Engineer: The target is an archaeal dinitrogenase iron-molybdenum cofactor biosynthesis domain-containing protein.

Target sequence: MKILISLEDNNNLDSKLSNHFGTCNFFAIYDTVLKELKIIKNYLDHNSSKSPVDQILENNIDTVFSKGMGKKAIDLFVEKNIILKTGDYNFLKEVIENIADLKDLNTPCKH

Starting nanobody, numbered sequentially along the chain: DVQLQASGGGSVQAGGSLRLSCVASQNLLSFLTLGWYRQVPGSQRERVALILLSSIEYAGSVEGRFTISRDNAKNSIYLQMNNLKPEDSAVYYCRASTTEAYWGQGTQVTVSS

Computed backbone of the complex, before any changes:
């Protein structure tokens, strides 16, 4: 599994989760096969002809975790067969700890 | 099929020590996380100690008193519990995870004043 996790800041395992996928400042990419974690600045080019979703999918992501996500992003990820997960956590380490027990993200956030 | 077997619980007076053991049916290096959790009846299981990537995390209430460790050759995870307090009384569960979670059957720790 290669999971992308929306973050507010970059503090390694103590990084705070972002409440919204569309406005997050950083992404964690966790590869469960290689057991590798990297944190990258949100590089999404809002002036690009590619959607933010398509730009992220170029990294071979199969799963996305976010505390909240807009309907447009949800619909695009579902169309691309990306698994969407959520959970009531505050920090990156909690998502990794509970990776087996994450909830399905089915309801768009209100923003 | 992953199986975890916990042992080492028992009764001890406050200030005493216990060492919990958990044997996995497969190589510990195949797991993403390894940890110990505890539960008092009527409460949710709480994290006690966690090995995650290259980091070790402890609950604040046990930090400095408890030590998690592992022996990859024996497929075993340990929890050394020192300076035990009555509030440490609980059923202790080992846990190992991949993209799925596996739990030991639990071992009772009872600390008397």

Analyst: All structures and binding effects here come from computation, not measurement.

Engineer: Is F31E/L50G/L53K predicted to bind more strongly, more weakly or the same?

Analyst: Far more weakly, with no reliable pose. In the reference, our starting design, binder F31 makes a backbone hydrogen bond to target K35, L50 rests on target E97, and L53 on target Y30 and L37. Trading three hydrophobic side chains for two charges and a glycine probably costs packing.

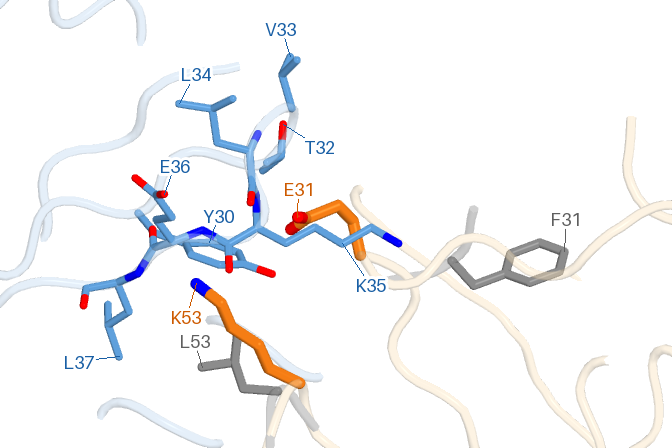
Binder L53K and F31E overlaid on the reference pose near target Y30, K35 and L37, with old side chains gray, new ones orange and target residues blue. These views use one predicted model apiece and draw its polar contacts as dashes; the text follows the consensus of the predictions, so the two can differ.

Engineer: Should L32I/T98I bind worse than the reference?

Analyst: Yes, it should be much worse. Binder L32 lies against target T32 and K35, while T98 grazes target I99 and A100. The mutant finds no convincing placement. Isoleucine branches close to the backbone and may fit badly, but the contacts don't identify a culprit.

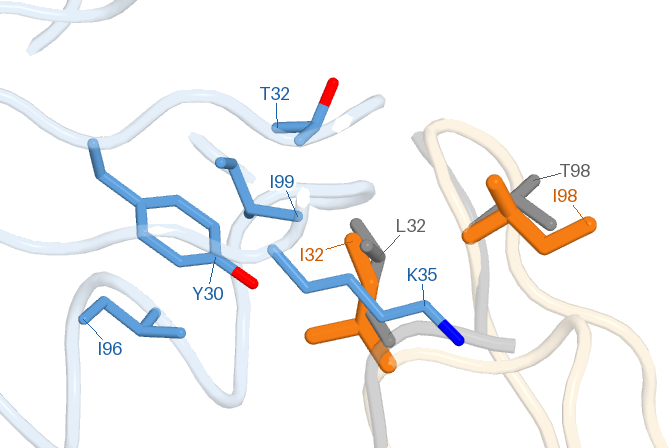
Binder L32I and T98I near target T32, K35 and I99.

Engineer: How does S30Q/L50H affect recognition of the target?

Analyst: Predicted recognition suffers badly, and the pose becomes uncertain. Binder S30 only brushes target K35, whereas CDR2's L50 packs against target E97. A polar histidine ring may be a poor replacement for leucine there.

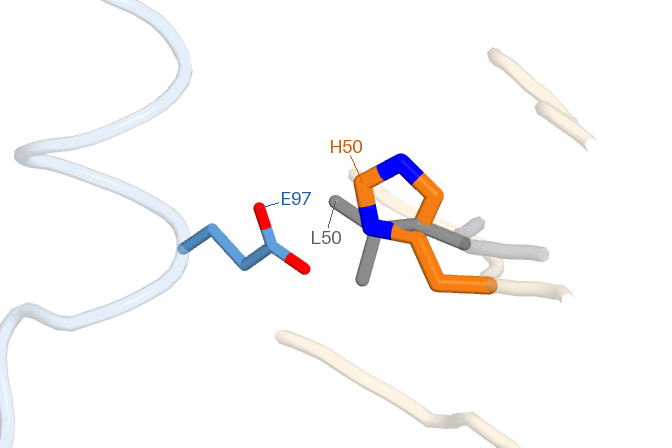
Binder L50H beside target E97.

Engineer: Would you tag F31W/L32E better, worse or a tie?

Analyst: Worse, by prediction, with no dependable pose. The binder's hydrogen bond from F31 to target K35 uses backbone, so a larger ring adds nothing obvious. L32E puts a charge where leucine packs on target T32 and K35, which may be costly despite the nearby lysine.

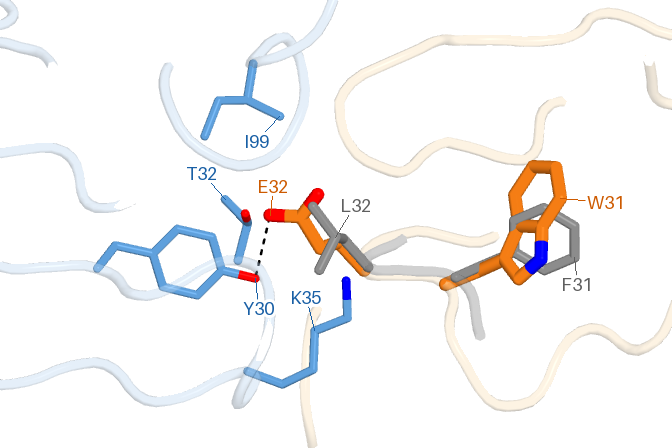
Binder L32E and F31W near target Y30, T32 and K35.

Engineer: Would L50F/S97I outcompete the reference for the target?

Analyst: No, it is expected to lose heavily, and its placement is unresolved. Binder L50 packs on target E97, and CDR3's S97 lightly touches the same residue. Enlarging both may crowd that glutamate, which the binder's framework holds through a hydrogen bond from Y37 and a salt bridge from R47.

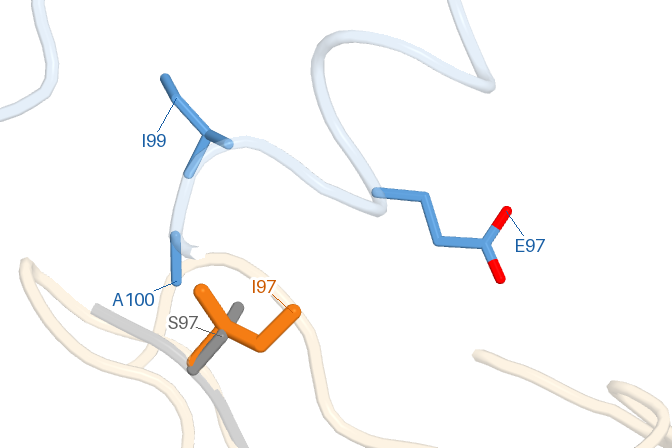
Binder S97I overlaid on the reference pose near target E97, I99 and A100.

Engineer: True or false: L29T/T33S/E100R no longer binds as well as the reference.

Analyst: True, it is predicted to bind less well and has no trustworthy pose. Binder L29 bonds through its backbone to target K35, T33 skims target I96 and E97, and E100 skims target A100. These modest side-chain contacts don't explain the loss.

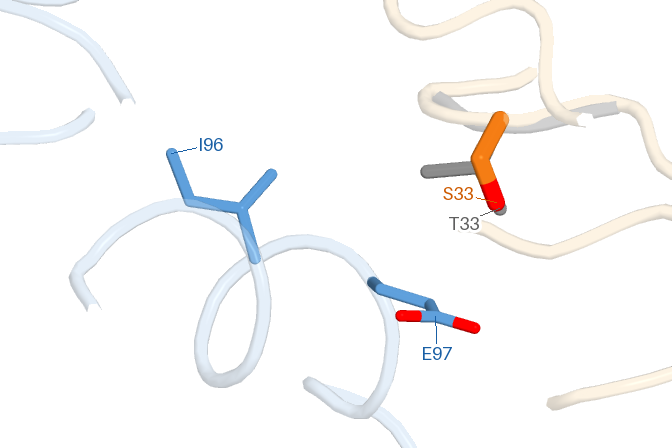
Binder T33S overlaid on the reference pose beside target I96 and E97.

Engineer: Where does L32A/S55R fall: stronger, weaker or unchanged?

Analyst: Stronger in the prediction, so it becomes the reference. Binder S55 in CDR2 hardly reaches target L13, but arginine packs on it and forms a salt bridge with target D14, despite the like charge of target K93 nearby. Binder A32 keeps target K35 and gives up target T32, which binder T99 picks up, while F31 loses its backbone bond. Arginine's reach plausibly helps, though the two substitutions can't be separated.

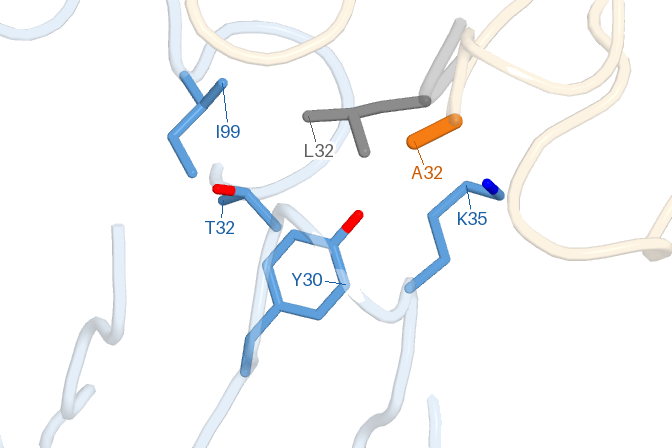
Binder L32A near target Y30, T32, K35 and I99.

Engineer: Should we expect L52E/L53F to bind worse than this reference?

Analyst: Yes, far worse by prediction, without a settled pose. Binder L52 nestles among target L13, K93, I96 and E97, and L53 leans on target Y30. Glutamate would bring an acid into a partly hydrophobic patch beside another acid, and phenylalanine may add unwelcome bulk.

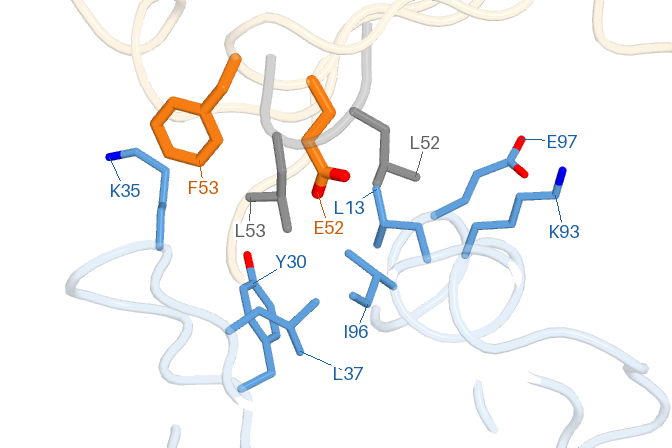
Binder L53F and L52E overlaid on the reference pose near target L13, Y30, I96 and E97.

Engineer: What does R55K/A101N do to recognition?

Analyst: Modelled recognition drops sharply, leaving no credible pose. Binder R55 packs on target L13 and pairs with D14, while binder A101 just grazes target A100. Lysine keeps the charge but lacks arginine's broad hydrogen-bonding group, so charge alone may not suffice, though A101N could also be responsible.

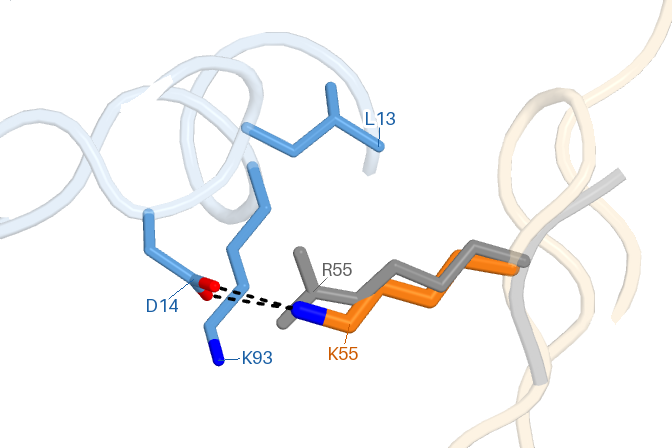
Binder R55K beside target L13, D14 and K93.

Engineer: Better, worse or a tie for F31T/R95W?

Analyst: Much worse in the model, with the placement in doubt. Binder F31 now only brushes target K35. CDR3's R95, however, hydrogen-bonds to the backbone of target E97 and forms a salt bridge with target D101. Tryptophan cannot supply that charge, which seems the likelier problem.

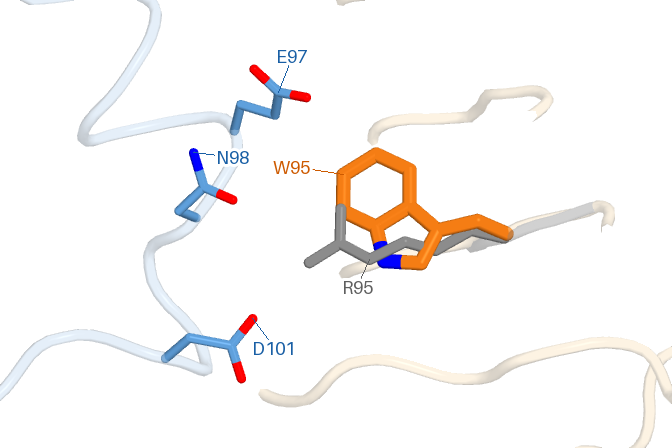
Binder R95W overlaid on the reference pose near target E97, N98 and D101.

Engineer: Could L29F/E57S beat the reference to the target?

Analyst: No, it is predicted to fall far behind, with no firm pose. Binder L29 provides a backbone bond to target K35, and E57 packs and pairs with target K93. Serine would relieve E57's repulsion with target D14 but forfeit the salt bridge, perhaps a poor trade.

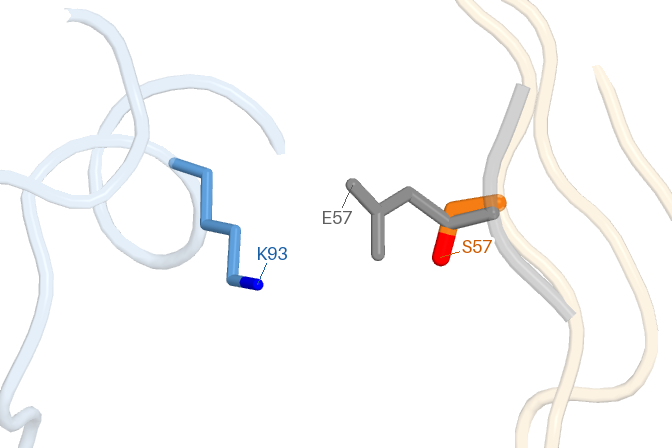
Binder E57S overlaid on the reference pose beside target K93.

Engineer: True or false: L29D/T99N binds less well than the reference.

Analyst: False; predicted binding is about equal, though in a different pose. The backbone bond at binder position 29 moves from target K35 to N12. Binder position 99 leaves target M1 and T32 to pack on K38 and I39, bonding to the latter's backbone. The new contacts may offset the old, and the reference stays.

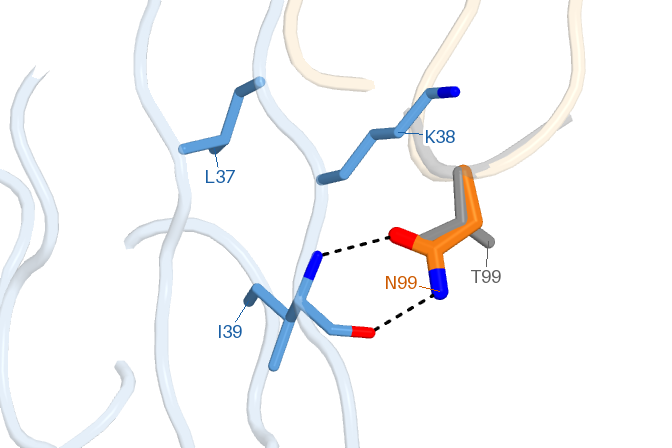
Binder T99N near target L37, K38 and I39, with the old binder overlaid on the new pose.

Engineer: Is S30D/T33A a stronger binder, a weaker one or no different?

Analyst: Stronger, as computed, and it is carried forward. Binder D30 touches target K35 as lightly as serine does, though their opposite charges may attract. T33A reduces packing on target E97 to a graze, while binder S97 gains a hydrogen bond to that glutamate's backbone. The smaller residue may let the loops settle.

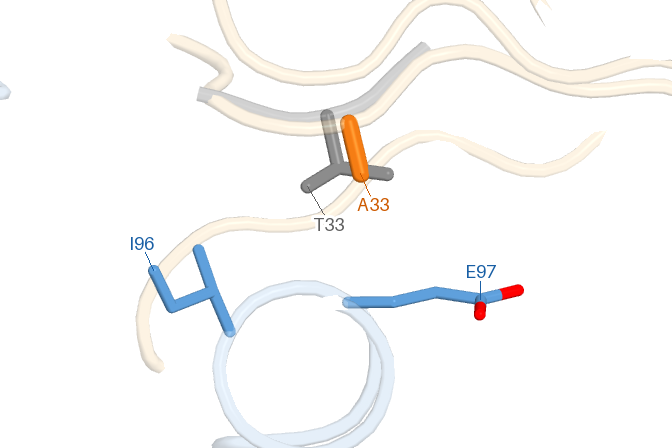
Binder T33A beside target I96 and E97.

Engineer: Is L29D/S97A/E100V likely to bind worse than that?

Analyst: No, it is expected to bind better and takes over as the reference. Binder D29 retains the backbone bond to target K35, A97 loses serine's bond to target E97, and V100 skims target A100 as before. The contacts don't explain the gain, though removing the binder's E100 charge near an acidic stretch of the target might help.

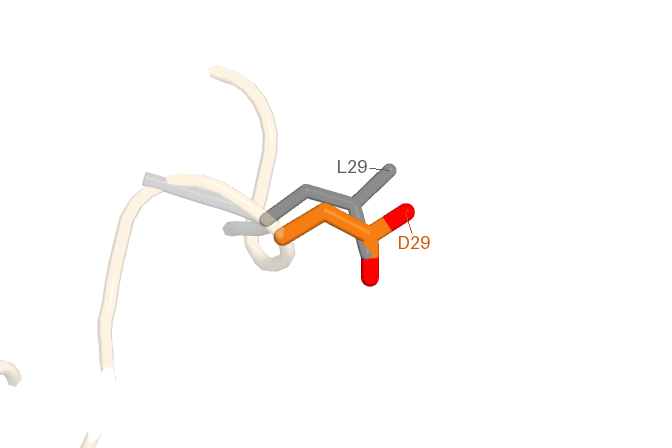
Binder L29D, with no target residue close enough to be drawn.

Engineer: How does recognition change with L52Y/T98M/A101D?

Analyst: It is predicted to suffer greatly, and no clear pose emerges. Binder T98 and A101 are marginal contacts near target A100, but L52 sits among target L13, K93, I96 and E97. Tyrosine may be too large there; like glutamate earlier, it departs from leucine's compact, nonpolar shape.

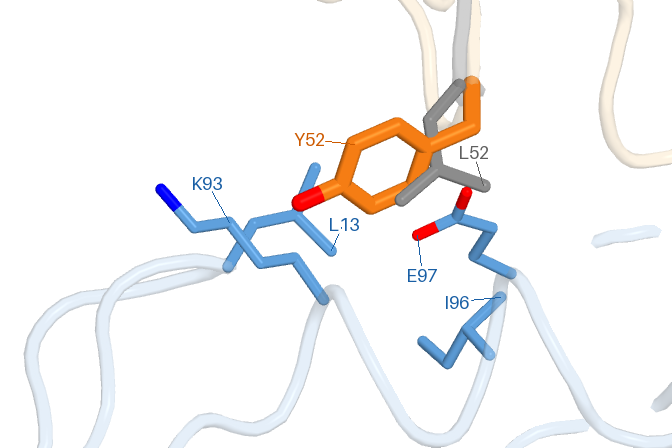
Binder L52Y overlaid on the reference pose among target L13, K93, I96 and E97.

Engineer: Which tag fits D30S/A32L: better, worse or tie?

Analyst: Worse, by a wide predicted margin, and the pose changes. Both substitutions restore starting residues. Binder S30 has no lasting contact, where aspartate brushes target K35. Binder A32 packs only on K35, whereas leucine meets target Y30, K35, E36 and I96. Wider contact need not mean better fit, and leucine's bulk may displace the binder in this background.

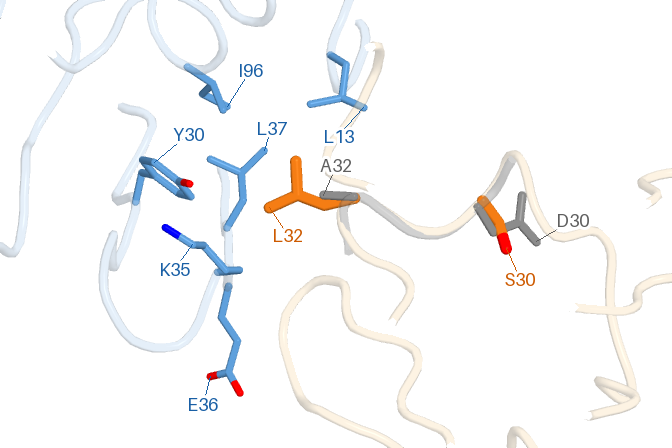
Binder A32L and D30S near target Y30, K35, E36 and I96, with the old binder overlaid on the new pose.

Engineer: Would F31N/L50D win against the reference?

Analyst: No, it is expected to lose by a long way, with no reliable placement. Binder F31 scarcely meets target K35, though it might support its own loop. L50D replaces packing on target E97 with a like charge, so repulsion is plausible, on top of losing leucine's shape.

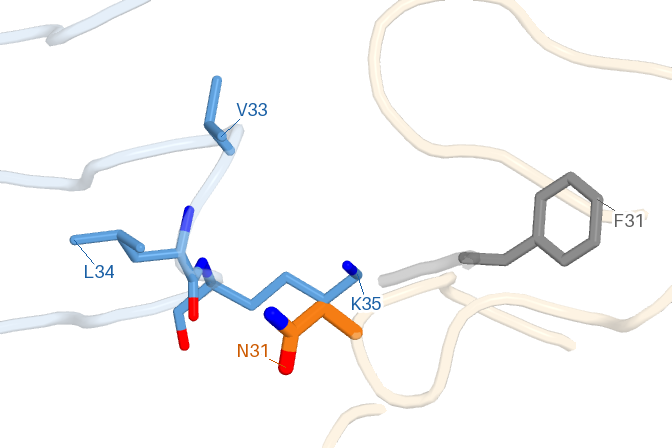
Binder F31N overlaid on the reference pose near target V33, L34 and K35.

Engineer: True or false: L53V/T98S falls short of the reference.

Analyst: True, far short in predicted binding, and the pose is uncertain. Binder L53 packs on target Y30 and I96, while T98 grazes target I99 and A100. Valine stays hydrophobic but may be too short. With lysine and phenylalanine also appearing in losing mutants, leucine's particular shape may matter.

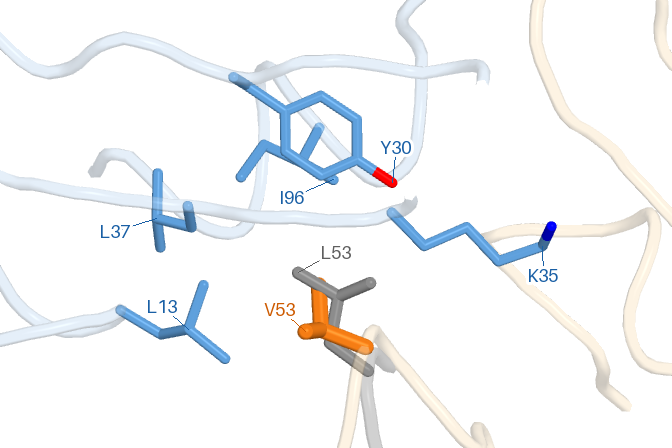
Binder L53V near target Y30, L37 and I96.

Engineer: Stronger, weaker or unchanged with R55G/R95I?

Analyst: Far weaker by prediction, with no convincing pose. The binder gives up R55's packing on target L13 and salt bridge to D14, along with R95's links to target E97 and D101. Neither glycine nor isoleucine can pair with an acid, which probably explains the drop.

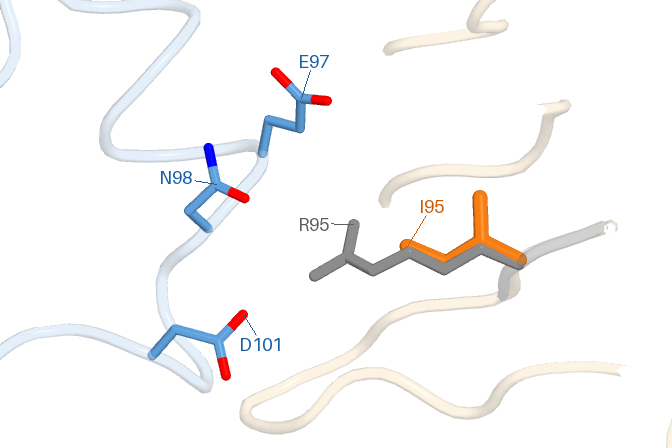
Binder R95I overlaid on the reference pose near target E97, N98 and D101.

Engineer: Which design comes out best overall?

Analyst: The one carrying L29D/S30D/L32A/T33A/S55R/S97A/E100V. It is predicted to bind far better than the start, with a confidently modelled interface.

Its sequence is: DVQLQASGGGSVQAGGSLRLSCVASQNLDDFAALGWYRQVPGSQRERVALILLSRIEYAGSVEGRFTISRDNAKNSIYLQMNNLKPEDSAVYYCRAATTVAYWGQGTQVTVSS

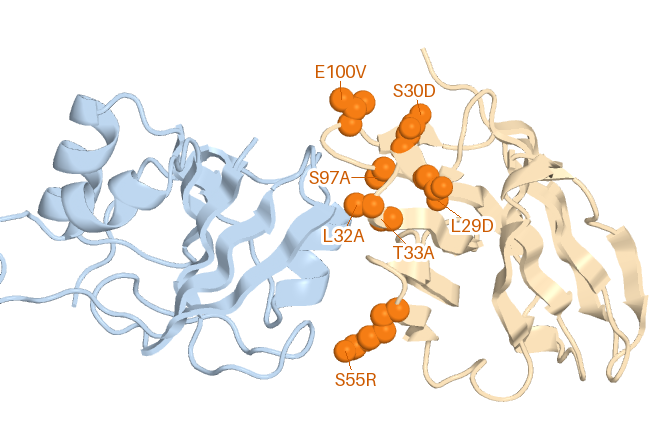
The whole final complex, with the target pale blue, the binder pale orange and side chains that differ from the start as orange spheres.

Engineer: So what does this target want from a binder?

Analyst: The predictions favor hydrophobic packing flanked by complementary charges. Target E97 is central, held by binder Y37 and R47, neither of which is varied here, and by L50 and R95. Leucines suit binder positions 50, 52 and 53, with the latter two covering target L13, Y30 and I96. Arginines at binder 55 and 95 pair with target D14 and D101, and binder E57 pairs with target K93.

At the edges, binder D29 bonds through its backbone to target K35, A32 packs on that lysine, and T99 rests on target M1, T32 and I99. The favored design also has small residues at binder 33 and 97, aspartate at 30 and valine at 100.

Since substitutions always come in groups, single-position preferences remain inferences. The predictions argue against resizing or charging the CDR2 leucines, removing the salt-bridging residues, replacing binder F31, or adding bulk at binder 32 and around target E97.